Student: What surface does this antibody Fv cover on its target, a bacterial calcium-binding protein?

Target: MSSEIEDRISMEIIVDCYEPEEVAMGWYYYLESKLNFPFIAASTVGKSELTIIGLADEEDCLSHMYVLVDLNGDDEFLFPLENIAPINATAEESQAIADWKYWVFKLGGL

Starting heavy and light chains: VH: QITLKESGPTLVKPTQTLTLTCSFSGFSGSVERMSVGWIRQPPGKALEWLALISMLSNEYHTTSLKTRLTISKDTSKNQVVLTMTNMDPVDTATYYCARLFPSAPSGDVSFGIWGQGTTVTVSS VL: ELVLTQPPSVSAAPGQKVTISCSGSSSNFGDYYISWYQQLPGTAPKLLIYDNNRRFSGIPDRFSGSKSGTSATLGITGLQTGDEADYYCGTEDKSLKTYVFGGGTELTVL

Predicted complex (target, then binder):
């Protein structure tokens, strides 16, 4: 018996995916369609507040999902998506991030 | 909710090239990100997988027909296209398109949503 | 190249149970995940079972799948005349990057 999250993963997120890179791109396209940038998030692996300005480029997400963190308006860094908690997320955004965290922490990731 | 439909000629002469299209309804996205396979079935015989074009447009073909098959995406018409050259009467079959369905967490694949099929007869 | 072998036909009375077998030519068959498809007369195939034993959306629990050793099995309980169809097993041939169907089994409900 599959959970609602596992059904969404199979039927919506990775439904068209054949190769490992395509599984990664299934996640990328799903997250891109659900997340609105910019937003503020807490780091779950520290006490930092992060300004999230986008998903990383597709080329950087072929094996894992990263967000771009703005640093002082001049620089940006890749940060693992599972290590953020959005502060004022919509239900749709919160579900998309929860789906990714489920994939990483419960299903072993990419 | 997504529905697939095959279209193309019902009669083809030997040596001609067959072109079939797979169209989608109930789908608001682009076929550019879809994975679609083609399967055929001669009258009274078993299913035979032919080809697949994946989400990143990698192409896979059954070994015995690889030199005769081309599979592509036509993003302007939002369709998947199969061509098969040098048709012969033994290629008479019903042709299906079907959408790929992976199973998580195994990663193996199935064909979850099928079109109704289109029958192609190869005859003089 | 992987070959999937099915019995050509099986039969059983309404209300009874029937099983359909699928055996593979490769000693590594245990590493494969088998899907089952139903084809009612004059219609397109539809997916019944994937990942050896998981029912596809909308498939009643009278249909079940299992796999052991070199053989996979589709089970149908409470047979109905509407179950009269051809049944195919299928799987990816990972070495060739191709897909393979079995020869099909004609189920007759007597």
């Amino acid at each position: 018996m599959s959970s609602e999250i596992e059904d969404r993963i199979s039927m919506e997120i990775i439904v068209d995916c054949y190769e490992p890179e395509e599984v990664a791109m299934g996640w990328y396209y799903y997250l891109e369609s659900k997340l609105n940038f910019p937003f503020i998030a807490a780091s779950t692996v520290g006490k930092s507040e992060l300004t999230i300005i986008g998903l990383a480029d597709e080329e950087d997400c072929l094996s894992h999902m990263y967000v771009l963190v703005d640093l002082n308006g001049d620089d940006e860094f890749l940060f693992p998506l599972e290590n953020i908690a959005p502060i004022n997320a919509t239900a749709e955004e919160s579900q998309a991030i929860a789906d990714w965290k489920y994939w990483v922490f419960k299903l072993g990731g990419l | 909710q997504i529905t697939l439909k095959e279209s193309g000629p019902t009669l083809v002469k030997p040596t001609q090239t067959l072109t079939l299209t797979c169209s989608f309804s109930g789908f608001s996205g682009s076929v550019e990100r879809m994975s679609v396979g083609w399967i055929r079935q001669p009258p009274g015989k078993a299913l035979e997988w032919l080809a697949l074009i994946s989400m990143l447009s990698n192409e896979y073909h059954t070994t015995s027909l690889k030199t005769r098959l081309t599979i592509s995406k036509d993003t302007s018409k939002n369709q998947v296209v199969l061509t098969m050259t040098n048709m012969d009467p033994v290629d008479t079959a019903t042709y299906y398109c079907a959408r790929l369905f992976p199973s998580a967490p195994s990663g193996d694949v199935s064909f979850g949503i099928w079109g109704q099929g289109t029958t192609v007869t190869v005859s003089s | 190249e992987l070959v999937l072998t099915q019995p050509p036909s099986v039969s059983a009375a309404p209300g009874q149970k029937v099983t359909i077998s699928c055996s593979g030519s490769s000693s590594n068959f245990g590493d494969y995940y088998i899907s089952w498809y139903q084809q009612l007369p004059g219609t397109a195939p539809k997916l019944l079972i994937y990942d050896n034993n998981r029912r596809f959306s909308g498939i009643p629990d009278r249909f079940s799948g299992s796999k052991s050793g070199t053989s996979a099995t589709l089970g149908i309980t409470g047979l109905q005349t509407g179950d009269e169809a051809d049944y195919y097993c299928g799987t990816e041939d990972k070495s060739l990057k191709t897909y393979v169907f079995g020869g099909g089994t004609e189920l007759t409900v007597l």

Tutor: It covers an acidic loop, Ile14 to Glu19, and the flanking helices. All structures and binding changes here are computed predictions, not measurements. Numbering is sequential along each chain. Binder residues are marked heavy or light, and the rest are the target's.

Student: Call the best design so far the reference. What do heavy Pro102Lys and Pro105Val do?

Tutor: They are predicted to strengthen binding greatly, and both enter the reference. Heavy Pro102 rests against Ile14 and Val15; lysine contacts Ile14, Cys17 and Val23 and hydrogen-bonds to Ser10 and the backbone of Cys17 and Tyr18. Its amine plausibly suits the loop's carbonyls. Heavy Val105 only grazes Glu6, though its share cannot be separated.

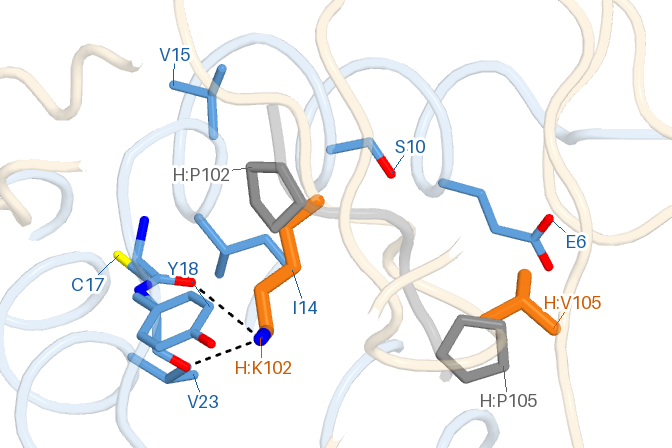
Heavy Pro102Lys and Pro105Val near Glu6, Cys17 and Tyr18, with old side chains gray, new ones orange and target residues blue. Throughout, dashed lines are the polar contacts of just the one model drawn; the discussion ignores those that don't recur across predictions.

Student: What about heavy Phe101Trp with light Lys97Arg?

Tutor: Predicted affinity is about the same, so the reference stays. Either ring lies against Ser10 and Met11, and either base pairs with Glu19, although arginine gives up contact with Tyr18.

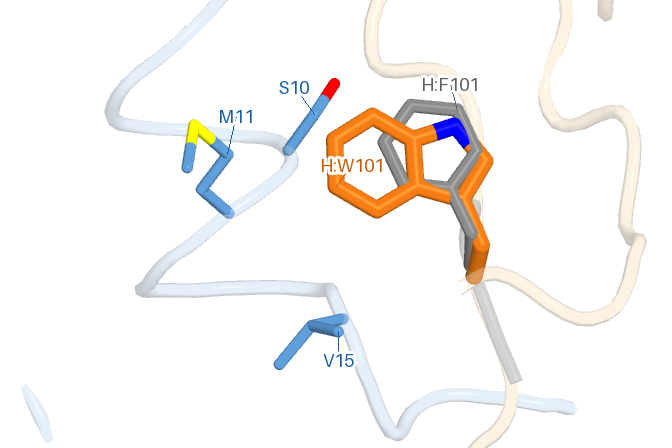
Heavy Phe101Trp beside Ser10 and Met11.

Student: And heavy Arg99Phe with Ala104Met?

Tutor: Predicted affinity is far lower. Phenylalanine cannot replace arginine's salt bridge to Asp16, a loss that probably outweighs methionine's added contacts with Glu6 and Leu107.

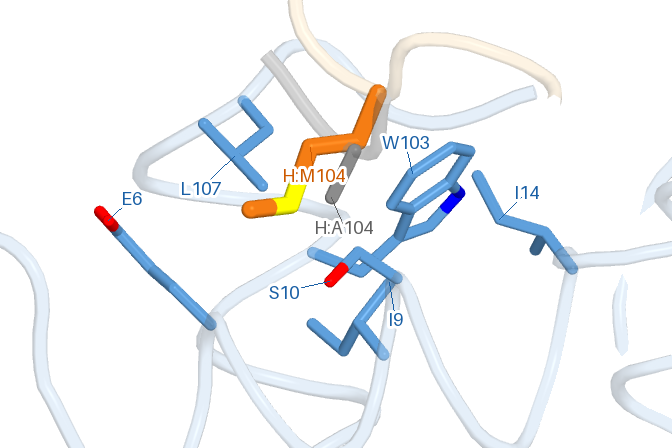
Heavy Ala104Met among Glu6, Ile9, Ser10 and Leu107.

Student: How do heavy Met55Arg and Tyr60His fare?

Tutor: This step is predicted to weaken binding sharply. Methionine fits against Asp16, Cys17, Glu22, Met25 and Tyr29, while arginine keeps only Glu22, suggesting that charge suits this partly nonpolar patch poorly. Histidine preserves tyrosine's hydrogen bond to Glu19.

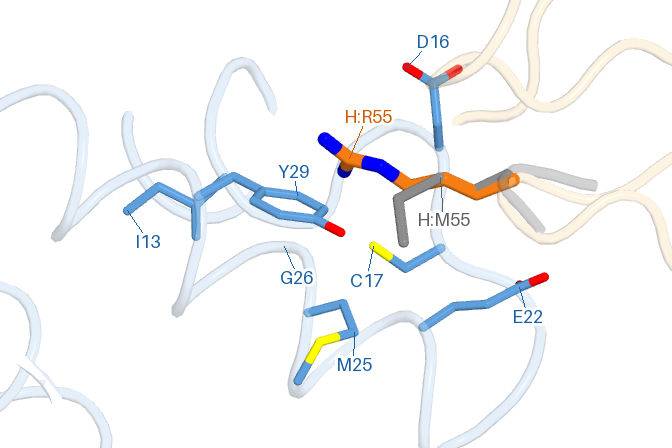
Heavy Met55Arg near Glu22, Met25 and Tyr29.

Student: Heavy Leu56His and Ala104Asn?

Tutor: They are predicted to weaken binding. Histidine trades Glu21 contact for Met25. Asparagine hydrogen-bonds to Glu6 and Ser10 but loses alanine's contact with Ile9, perhaps a poor exchange for nonpolar packing.

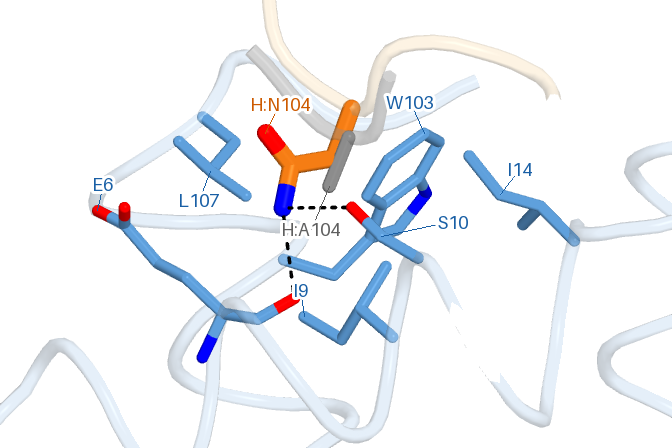
Heavy Ala104Asn near Glu6, Ile9 and Ser10.

Student: What follows from heavy Ser35Lys and Asn58His?

Tutor: Much lower predicted affinity. Heavy Ser35 hydrogen-bonds to Asp16, where lysine may be too bulky, but the variant cannot be placed reliably on the target, so that remains a guess.

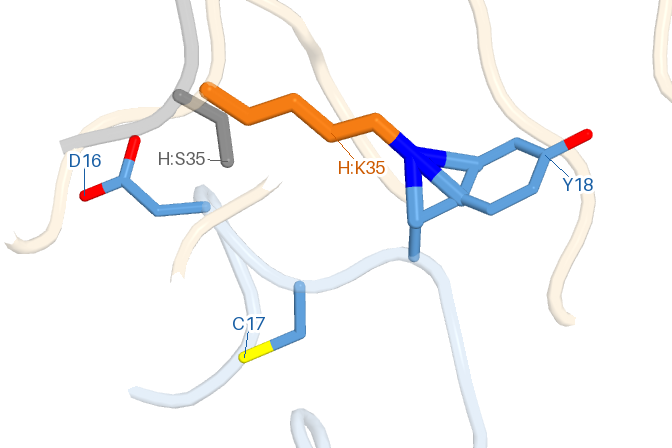
Heavy Ser35Lys beside Asp16.

Student: And heavy Leu52Val with light Lys97Gly?

Tutor: Predicted affinity falls steeply. Valine still meets Tyr18, but glycine removes the salt bridge to Glu19, and light Glu92 loses its hydrogen bond to Tyr18. Those light-chain losses are the likely cost.

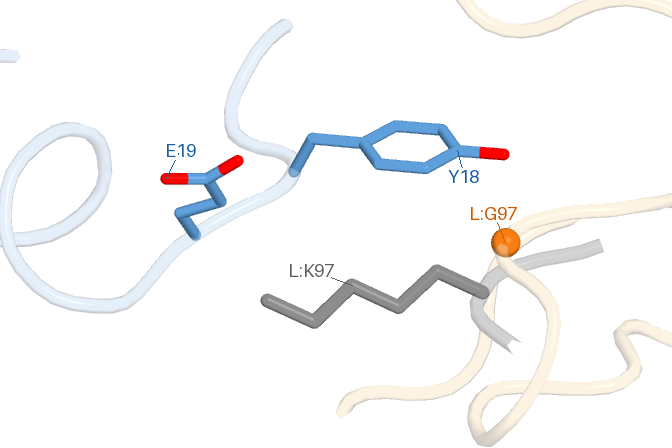
Light Lys97Gly beside Tyr18 and Glu19.

Student: What about heavy Arg33Gly and Met34Leu?

Tutor: Predicted affinity is lower. Glycine has no side chain to lay against Tyr29 as arginine does, and heavy Met55 also loses that ring. Heavy position 34 only skims Asp16 either way.

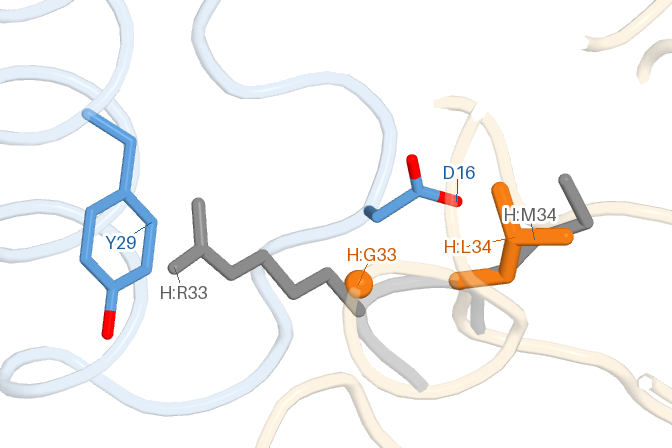
Heavy Arg33Gly and Met34Leu near Asp16 and Tyr29.

Student: Heavy Leu100Ile with Ser103Thr?

Tutor: The pair is predicted to weaken binding. Both positions keep their partners, so direct contacts do not explain it. Branching near the backbone might shift the loop, since nearby hydrogen bonds rearrange.

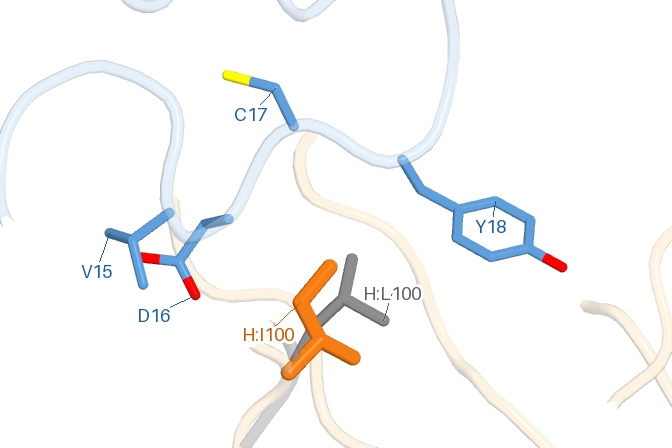
Heavy Leu100Ile beside Asp16 and Tyr18.

Student: How do heavy Ser35Ala and Asn58Tyr fare?

Tutor: Predicted affinity is higher, and this becomes the reference. Where asparagine hardly reaches Glu19 and Glu22, tyrosine lies against both and hydrogen-bonds to Glu21. That may outweigh losing serine's bond to the Asp16 backbone.

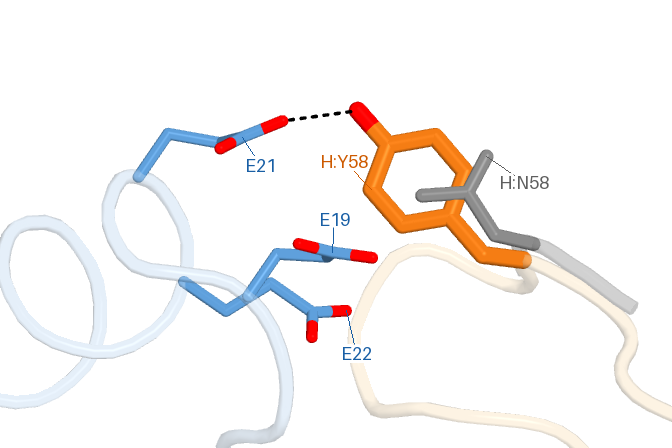
Heavy Asn58Tyr beside Glu19, Glu21 and Glu22.

Student: And heavy Met55Lys with Tyr60Arg?

Tutor: They are predicted to weaken binding greatly. Arginine turns a hydrogen bond to Glu19 into a salt bridge, but lysine loses Met25 and Tyr29, as heavy Arg55 does. Even on an acidic target, positive charge seems a poor substitute for methionine's fit.

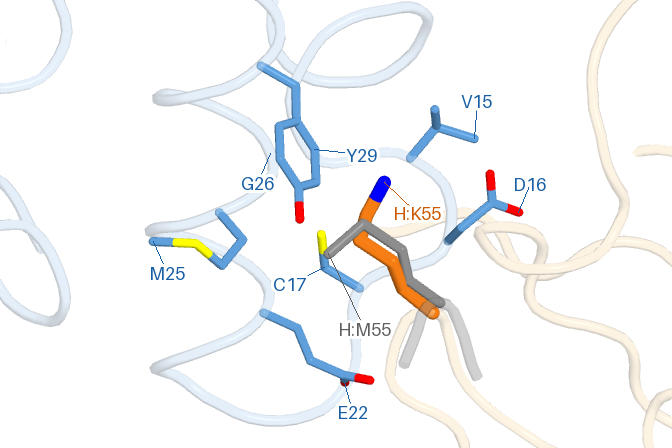
Heavy Met55Lys near Glu22, Met25 and Tyr29.

Student: What do heavy Arg33Gly and Phe101Tyr do?

Tutor: They lower predicted affinity. Tyrosine keeps phenylalanine's contacts with Ser10 and Met11, while glycine again abandons Tyr29. That points to the glycine, though it never appears alone.

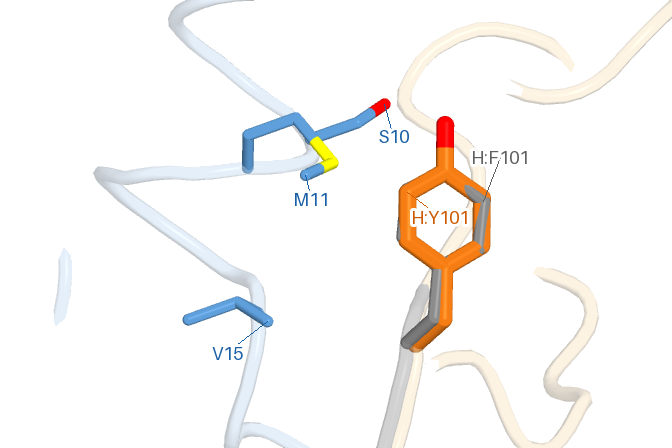
Heavy Phe101Tyr beside Ser10 and Met11.

Student: Heavy Leu56Asp and Val105Tyr?

Tutor: Predicted affinity is much lower. Aspartate replaces a neutral neighbor of Glu22 with a like charge, probably repelling it. Tyrosine hydrogen-bonds to Glu6, but light Arg54 loses its salt bridge there.

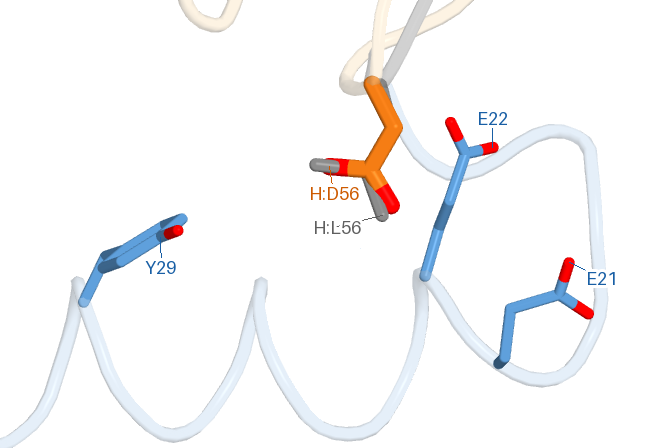
Heavy Leu56Asp beside Glu21 and Glu22.

Student: What about heavy Lys102Arg with Val105Trp?

Tutor: Predicted binding is essentially unchanged, and the reference stands. Arginine reproduces lysine's bonds to the Cys17 and Tyr18 backbone. Tryptophan sits more fully against Glu6 and Leu107, perhaps offset by heavy Ala104 losing Ile9 and Ser10, and light Arg54 losing its salt bridge.

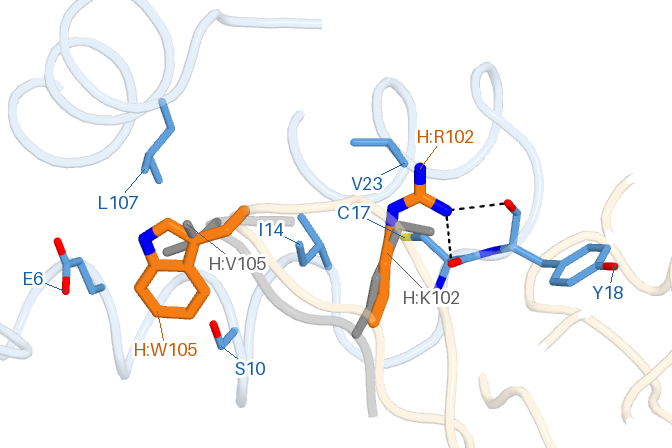
Heavy Lys102Arg and Val105Trp near Glu6, Cys17, Tyr18 and Leu107.

Student: And heavy Arg99His with Ser103His?

Tutor: This step is predicted to weaken binding. Arginine's salt bridge to Asp16 becomes a hydrogen bond, and its Val15 contact disappears. Mostly uncharged, histidine is probably a poorer partner for aspartate. Heavy position 103 remains peripheral.

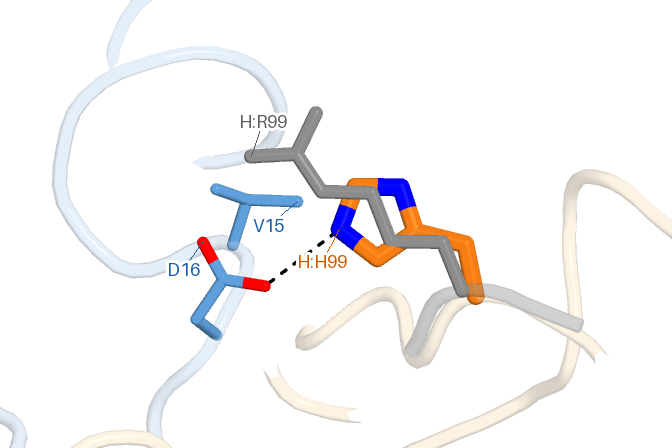
Heavy Arg99His beside Val15 and Asp16.

Student: How do heavy Ala35Ser and Ser110Met fare?

Tutor: They are predicted to strengthen binding, and both are kept. Serine restores its bond to the Asp16 backbone, and heavy Leu100 gains a backbone bond there too. Heavy position 110 has no lasting target contact before or after, so any contribution from it is presumably indirect.

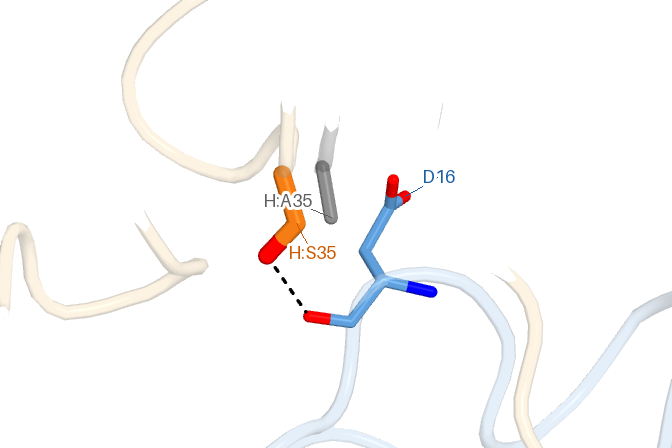
Heavy Ala35Ser beside Asp16.

Student: Which design is best overall?

Tutor: This one, with far higher predicted affinity than the start. It carries heavy Asn58Tyr, Pro102Lys, Pro105Val and Ser110Met.

Its sequence: VH: QITLKESGPTLVKPTQTLTLTCSFSGFSGSVERMSVGWIRQPPGKALEWLALISMLSYEYHTTSLKTRLTISKDTSKNQVVLTMTNMDPVDTATYYCARLFKSAVSGDVMFGIWGQGTTVTVSS VL: ELVLTQPPSVSAAPGQKVTISCSGSSSNFGDYYISWYQQLPGTAPKLLIYDNNRRFSGIPDRFSGSKSGTSATLGITGLQTGDEADYYCGTEDKSLKTYVFGGGTELTVL

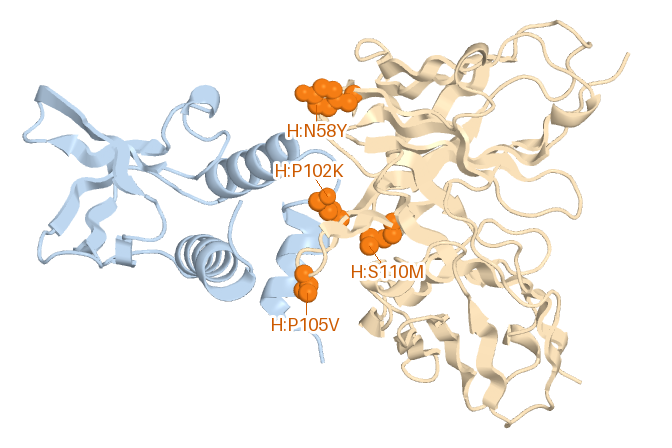
The final complex, with the target pale blue, the binder pale orange and side chains that differ from the start as orange spheres.

Student: What does this target want from a binder?

Tutor: The predictions favor positive charges with specific partners: heavy Arg99 for Asp16, lysine or arginine at light 97 for Glu19, and either at heavy 102 for the loop's backbone. They also favor small heavy Ser35 beside Asp16, heavy Tyr58 and Tyr60 along the glutamates, an aromatic at heavy 101 against Met11, heavy Arg33 against Tyr29, and nonpolar heavy Met55 and Leu56.

Because the mutations come in pairs, each preference is an inference. With that caution, the predictions argue against charge at heavy 55, an acid at heavy 56, bulk at heavy 35, and giving up the salt bridges to Asp16 and Glu19.